# A nanobody interface on a glucose-subfamily PTS IIA component

The binder covers a surface of the glucose-subfamily IIA component of the phosphotransferase system (PTS) where strands, helices and loops meet, mixing hydrophobic side chains with histidines and charged residues. Every structure here is modelled, and every effect on binding comes from computation rather than experiment.

Target sequence: MNTQDNINEQNQQSVILKAVVDGDIIPIDDVEDAIFSERMIGDGYGIIPKSSIIYSPVEGMISEVAVTKHAYYIELDSGYKILIHIGENTVLLNGEGFSTQVEKGDHITVGEQLGKVDLDFLKEKGYDVTISVIFLFDKSLSLEVDVHPQTDATAMDTIACQVTYQKAEPLN

Starting nanobody (VHH): QVQLVESGGGLVQAGGSLRLSCAASGFTLSDYAAAWYRQAPGKEREWVAAISSVDDRTKYADSVKGRFTISRDNAKNTVYLQMNSLKPEDTAVYYCYVYSLNDYWGQGTQVTVSA

In silico complex, binder last:
Amino acid sequence: MNTQDNINEQNQQSVILKAVVDGDIIPIDDVEDAIFSERMIGDGYGIIPKSSIIYSPVEGMISEVAVTKHAYYIELDSGYKILIHIGENTVLLNGEGFSTQVEKGDHITVGEQLGKVDLDFLKEKGYDVTISVIFLFDKSLSLEVDVHPQTDATAMDTIACQVTYQKAEPLN
Amino acid sequence: QVQLVESGGGLVQAGGSLRLSCAASGFTLSDYAAAWYRQAPGKEREWVAAISSVDDRTKYADSVKGRFTISRDNAKNTVYLQMNSLKPEDTAVYYCYVYSLNDYWGQGTQVTVSA
Repeated sequence: MNTQDNINEQNQQSVILKAVVDGDIIPIDDVEDAIFSERMIGDGYGIIPKSSIIYSPVEGMISEVAVTKHAYYIELDSGYKILIHIGENTVLLNGEGFSTQVEKGDHITVGEQLGKVDLDFLKEKGYDVTISVIFLFDKSLSLEVDVHPQTDATAMDTIACQVTYQKAEPLN
Repeated sequence: QVQLVESGGGLVQAGGSLRLSCAASGFTLSDYAAAWYRQAPGKEREWVAAISSVDDRTKYADSVKGRFTISRDNAKNTVYLQMNSLKPEDTAVYYCYVYSLNDYWGQGTQVTVSA
């Protein structure tokens, strides 16, 4: 679609992921869950939230919402997916502290609300509240992520990272 | 329906071995990253090992590296954890976990390592 500059000459695409919540943007390496920090499923950024409403950083389709509402998968037009995972081990709360009005199959736009998290409740129960925002790996995908760590980021305004990705053609 | 069923736990002497299995049904396991977690009494649940969704890269917590091996058999839709050279500190309930599904934990499988 957009072949307007040198990035598109290599079948490269890029997406800017803004902060999904007010908070402190951190490198993914600093997230405690090794699934995220060791890039076992994708690459992205972490954010230590200071506010309770989580917004979508992309336009796409909701491809999955966790039963406990702590995680969202969004499929881009490209077919690739973004995961937004709220907190660590928060599935153990059995949905307590989370709410959402979106469901699988919904279309979502940049800046639309995905859900809410009760940060004080999670902290009181001893849970790590760090949110991971991950562009998921795919066998057909080359992926580079440039994270811009920053304190006091503003939801839907502060750029958290730039993702550059390329659909695999016959590999060279 | 989606199910993850862990098995293979038991009582074993220090230095022994166990193989845990996590059988998946209702979805294709190879489409997702999988992991093993464990939780000892009175401790936080901790990550143990993971296997990547796309290229079967594996990663291990430092405490188990060299002793545990995660693997996947896509024909059987099953993830395994081979645990060798077991130590009393490996005593825990072990849980299978699959990313990109409804994140829930089954009852797990108990591993008890006696001195």

Numbering is sequential along each chain and follows no antibody scheme. All mutations are in the binder, and each round is compared with the template, the best design up to that point.

## The surface around target Y73 and M40

Round 1 makes the CDR3 mutation S100R, and the predicted verdict is neutral for binding. The serine hydrogen-bonds to target Y73 and rests against it, whereas the arginine finds no lasting partner, so those contacts appear dispensable here. The template is unchanged.

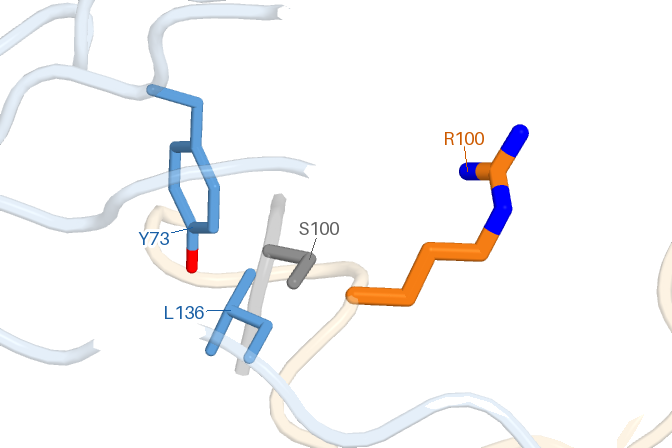
S100R near target Y73 and L136, with the old side chain in gray, the new one in orange and target residues in blue. The close-ups each come from a single predicted structure, whose polar contacts are dashed; a bond that most other predictions lack is treated as absent in the text.

Once A50F and V54D are made in CDR2 in round 2, the binder is predicted to grip more loosely, and both are dropped. In the template, A50 touches target M40, and V54 lies against target F137, D138 and K139. The variant cannot be placed reliably, leaving the cause unresolved.

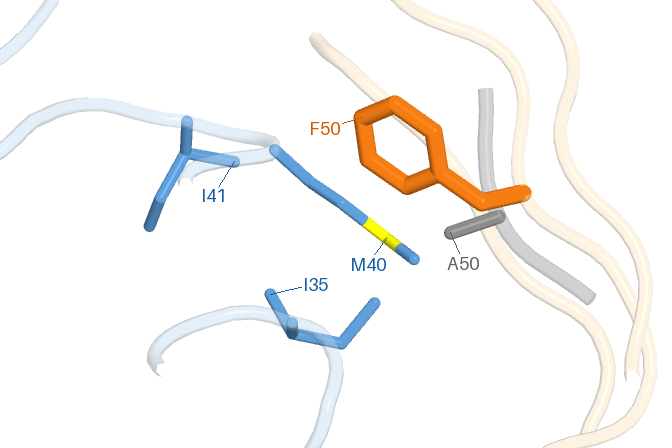
A50F with target I35, M40 and I41.

When round 3 introduces A35S in CDR1 and D103S in CDR3, the modelled complex is essentially no different, and neither is kept. Either residue at position 35 only grazes target I35. D103 leans on target V91, while the shorter serine just brushes target T68 and V91.

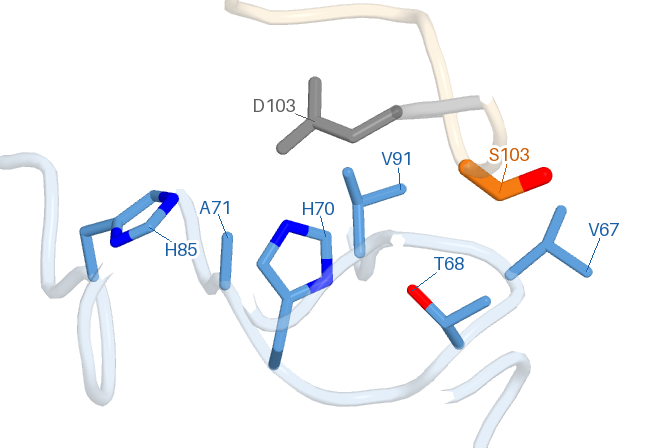
D103S with target H70, H85 and V91.

Round 4 pairs I51L in CDR2 with Y104V in CDR3, a change computed to be neutral and not retained. Both positions seem peripheral: residue 51 scarcely reaches target M40 in either form, and residue 104 has no stable contact. Binder D103 loses its packing on target V91 without evident cost.

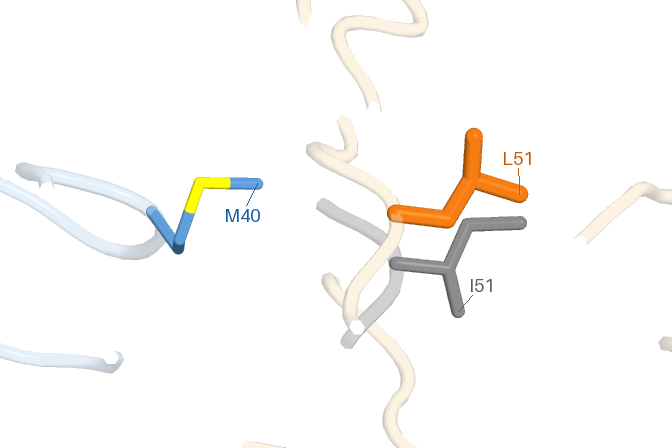
I51L beside target M40.

## The target's histidines and charged residues

Once S53L in CDR2 and D103E are made in round 5, the binder is expected to grip more tightly, and this becomes the template. Glutamate, one methylene longer than aspartate, keeps the contact with target V91 and adds a hydrogen bond to target H85. L53 skims target M40, as the serine did, and also target K139. Elsewhere, binder D31 forms a salt bridge with target K139 and binder L101 settles on target Y73, while binder A33 leaves target I41. The histidine bond is a plausible contributor, but the mutations are not tested separately.

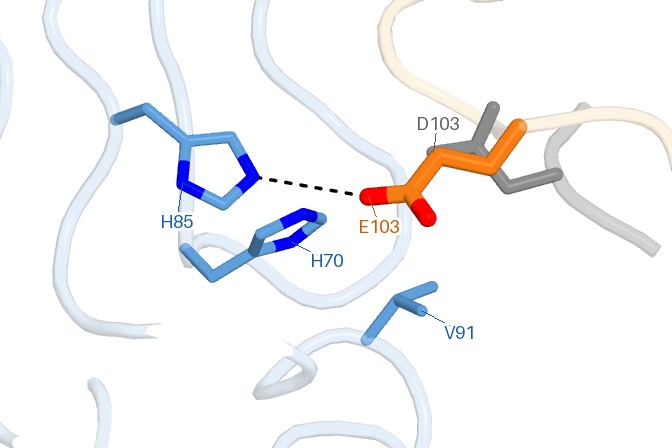
D103E with target H70, H85 and V91, the old binder laid onto the new pose.

When round 6 introduces R57S in CDR2 with E103Y, the predicted complex is weaker, and the template stands. Serine lacks the reach that lets R57 hydrogen-bond to the backbone of target E38 and R39. Tyrosine still meets target V91 but gives up the bond to target H85, and binder D31 loses its salt bridge. Any of these losses could matter.

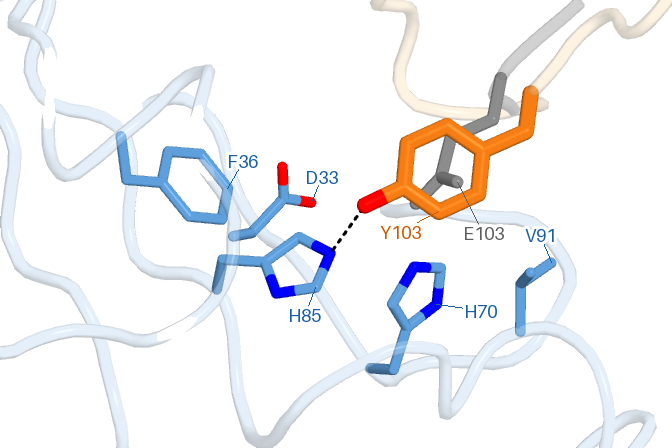
E103Y with target H70, H85 and V91.

The mutation in round 7 is K59H in CDR2, which is predicted to destabilize binding and is discarded. Lysine lies along target E38 and M40 and forms a salt bridge with E38. Histidine, shorter and mostly uncharged, touches target A34 and M40 without that bridge, a likely reason for the decline. Binder A50 also separates from target M40, and binder Y99 from target L83.

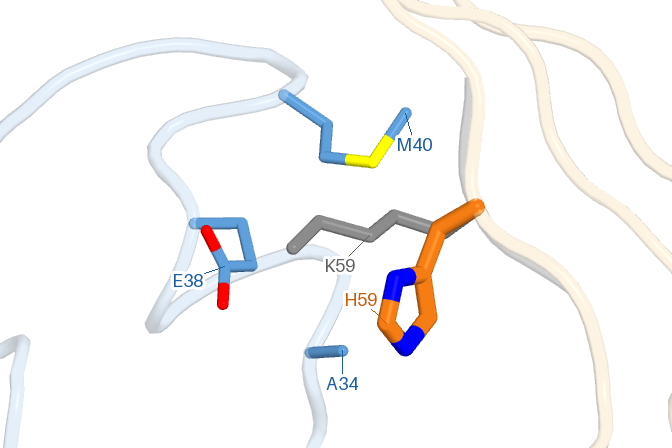
K59H with target A34, E38 and M40, the old binder laid onto the new pose.

Once L101P and E103G are made in CDR3 in round 8, the modelled grip is looser than the template's, so neither is adopted. Leucine covers target E64, A66, A71 and Y73, whereas proline reaches only E64 and Y73. Glycine forfeits the contacts with target H85 and V91, and the binder D31 salt bridge disappears. The loop probably suffers from this reduced coverage.

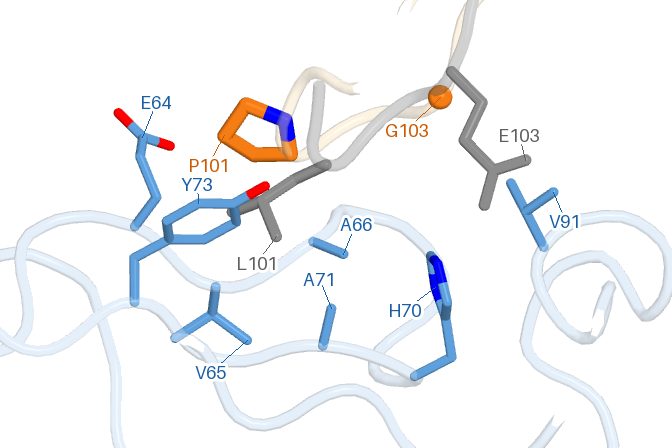
L101P and E103G with target E64, A66, A71, Y73 and V91.

When round 9 introduces S52A in CDR2 with L101D, the computed complex is about as tight, and the template remains. A52 still touches target M40 but cannot hydrogen-bond to its backbone as serine does. D101 trades leucine's broad packing for glancing contact with target E64, Y73 and K81. New contacts may compensate: binder L53 reaches target F137 and D138, and binder N102 reaches target E64.

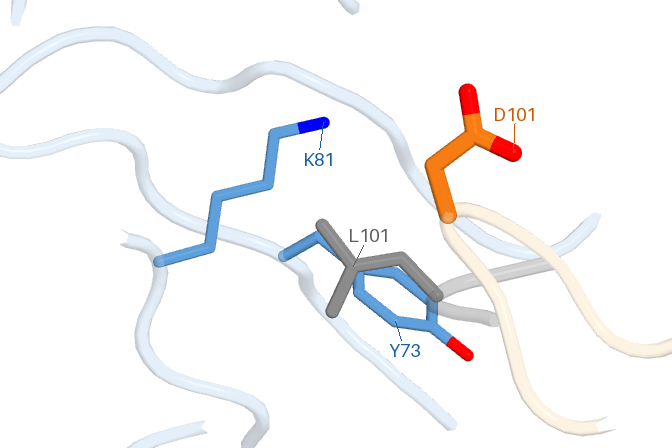
L101D with target Y73 and K81, the old binder laid onto the new pose.

## The target loops bearing F137 and M40

Round 10 tests V54I, with a predicted verdict of destabilizing, so valine stays. Both side chains sit against target F137, and the contacts do not explain the difference.

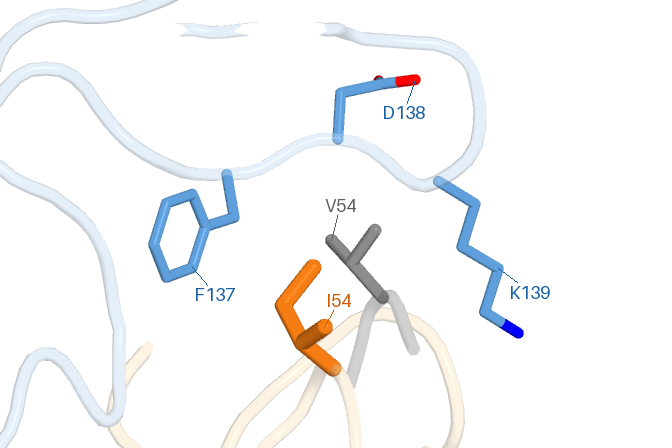
V54I with target F137, D138 and K139.

Once V54S is made in round 11, the binder is expected to hold the target more loosely, and valine again stays. The small polar serine loses contact with target F137, although binder L53 moves onto that ring and binder N102 meets target E64. Together with round 10, this suggests that both size and hydrophobicity matter here.

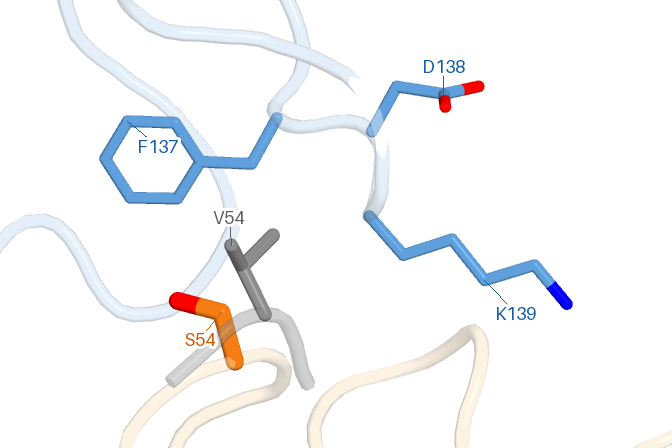
V54S with target F137, D138 and K139.

When round 12 introduces A50L with the CDR3 mutation Y99E, the predicted complex is tighter, and both enter the template. Alanine touches only target M40, while leucine spans target A34, E38 and M40. E99 keeps tyrosine's contacts with target I35, F36 and I41, loses target L83 and H85, and brings a like charge near target D33. Binder L53 gains a backbone-to-backbone hydrogen bond with target M40 and packs against target I41, and binder V54 meets target K139, though binder D31 loses its salt bridge. Closer seating of CDR2 may outweigh the repulsion, but neither mutation is isolated.

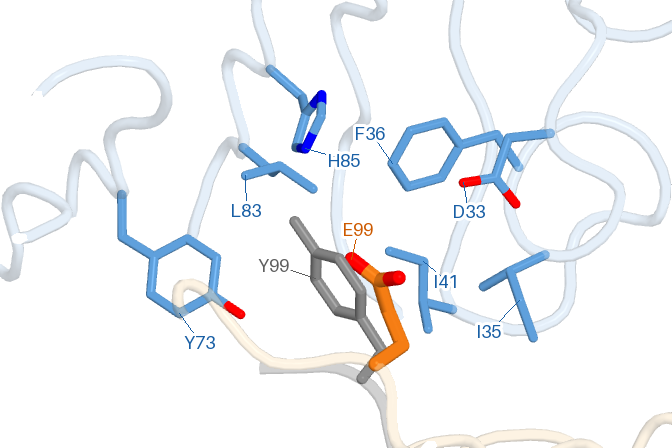
Y99E with target D33, I35, F36, I41, L83 and H85.

## The target strands under CDR3

Round 13 makes L101I, which is computed to stabilize binding and is carried forward. Isoleucine keeps leucine's contacts with target E64, A66, A71 and Y73 and adds Y72. Binder N102 gains a hydrogen bond to the backbone of target V67, and binder L53 reaches target F137. The β-branched side chain may help set the loop against the strands.

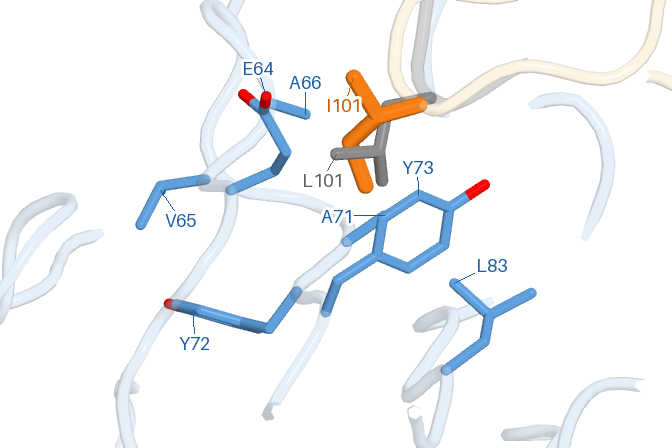
L101I with target E64, A66, A71, Y72 and Y73.

Once K59H and I101L are made in round 14, the predicted grip is far looser, and the template is kept. No reliable pose emerges, so the new contacts are unknown. The pair removes the lysine that bridges to target E38 and reverses round 13, and the two costs may compound.

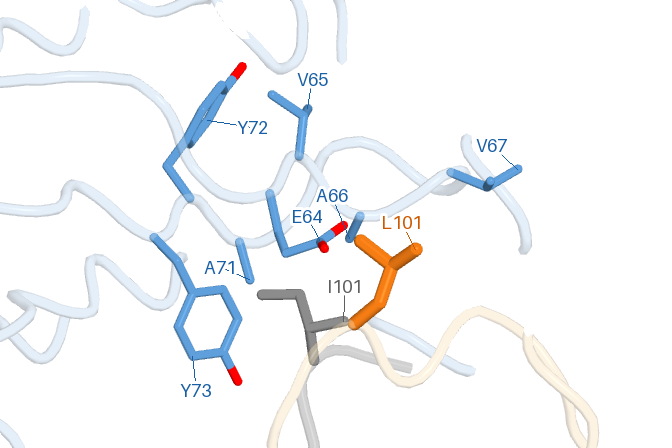
I101L with target E64, A66, A71, Y72 and Y73.

When round 15 introduces E99F with I101L, the modelled complex is about as tight, and the pair is not adopted. Phenylalanine removes the like charge near target D33 and adds target F36 and L83 to the contacts with I35 and I41. L101 keeps isoleucine's partners and adds target V65, while binder E103 loses a hydrogen bond to target H70. A gain at position 99 may offset the return to leucine.

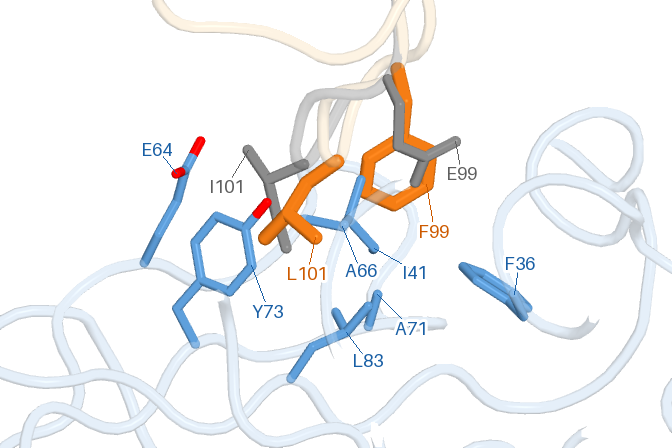
I101L and E99F with target F36, I41, A66, A71, Y73 and L83.

Round 16 tests S52A alone, and the predicted verdict is neutral, leaving serine in place. Both residues rest on target M40, so the hydroxyl appears unnecessary in this template.

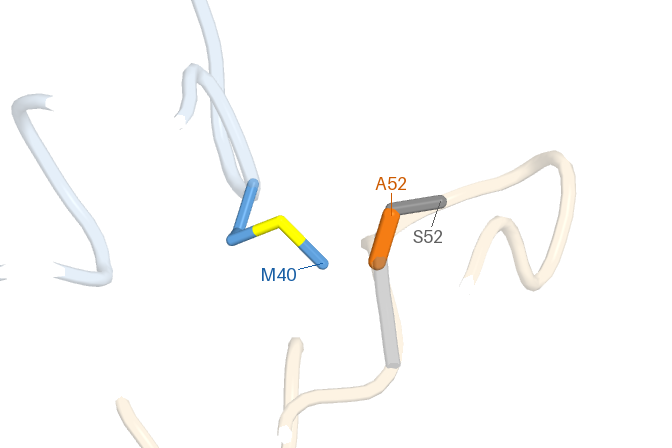
S52A beside target M40.

Once E99F and S100R are made in round 17, the binder is expected to grip far more loosely, and both are dropped. F99 extends beyond target I35 and I41 to F36, L83 and H85. Where serine only grazes target Y73, R100 hydrogen-bonds to it through its own backbone but places positive charge near target K81. Binder I101 loses target A66 and A71, and binder L53 loses target F137. Each mutation appeared in a neutral round earlier, so the damage may depend on their combination or on this template.

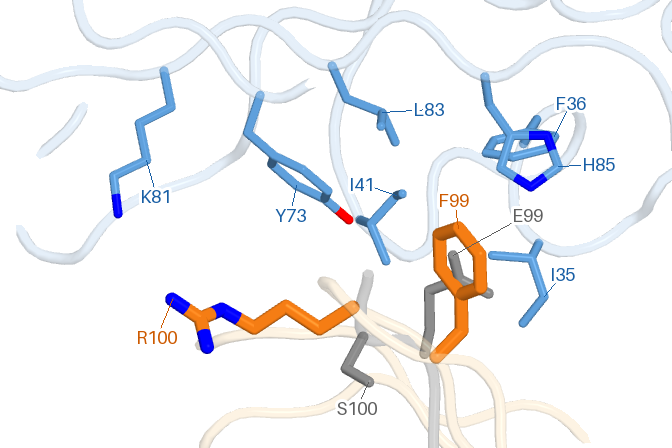
E99F and S100R with target I35, F36, I41, Y73, K81 and L83.

When round 18 introduces I101P, the predicted complex is far weaker, and isoleucine stays. As in round 8, proline touches only target E64 and Y73, here giving up A66, A71 and Y72. Since aspartate is tolerated in round 9 with little packing, proline's constraint on the backbone may also contribute.

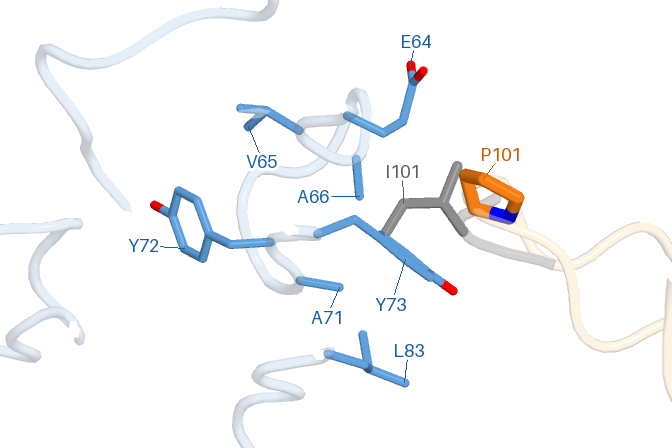
I101P with target E64, A66, A71, Y72 and Y73.

## What the target wants from a binder

The best design is that of round 13, carrying A50L, S53L, Y99E, L101I and D103E. It is predicted to bind far better than the starting nanobody, with a confidently modelled interface.

Final sequence: QVQLVESGGGLVQAGGSLRLSCAASGFTLSDYAAAWYRQAPGKEREWVALISLVDDRTKYADSVKGRFTISRDNAKNTVYLQMNSLKPEDTAVYYCYVESINEYWGQGTQVTVSA

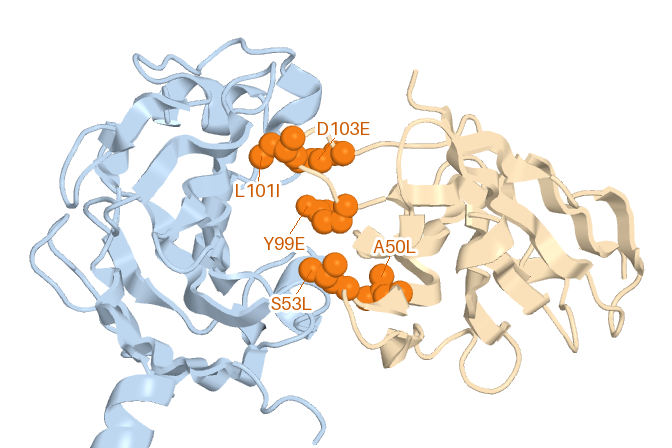
The whole final complex, with the target in pale blue, the binder in pale orange and side chains that differ from the start as orange spheres.

In CDR2, the predictions favor aliphatic cover for the target's M40 and F137 loops, with leucines at binder positions 50 and 53 and valine at 54. Long basic side chains border this patch: binder K59 pairs with target E38, and binder R57 bonds to the backbone of target R39.

In CDR3, they favor isoleucine at 101 against target A66 and A71–Y73, and glutamate at 103 reaching target H70 and H85. Position 99 covers target I35 and I41 with either glutamate or an aromatic ring. Support is most direct for positions 54, 59 and 101, which are each varied alone.

The predictions disfavor proline at 101, histidine at 59, isoleucine or serine at 54, and F99 combined with R100. They also caution against the pairs A50F with V54D and R57S with E103Y, in which the individual costs remain unknown.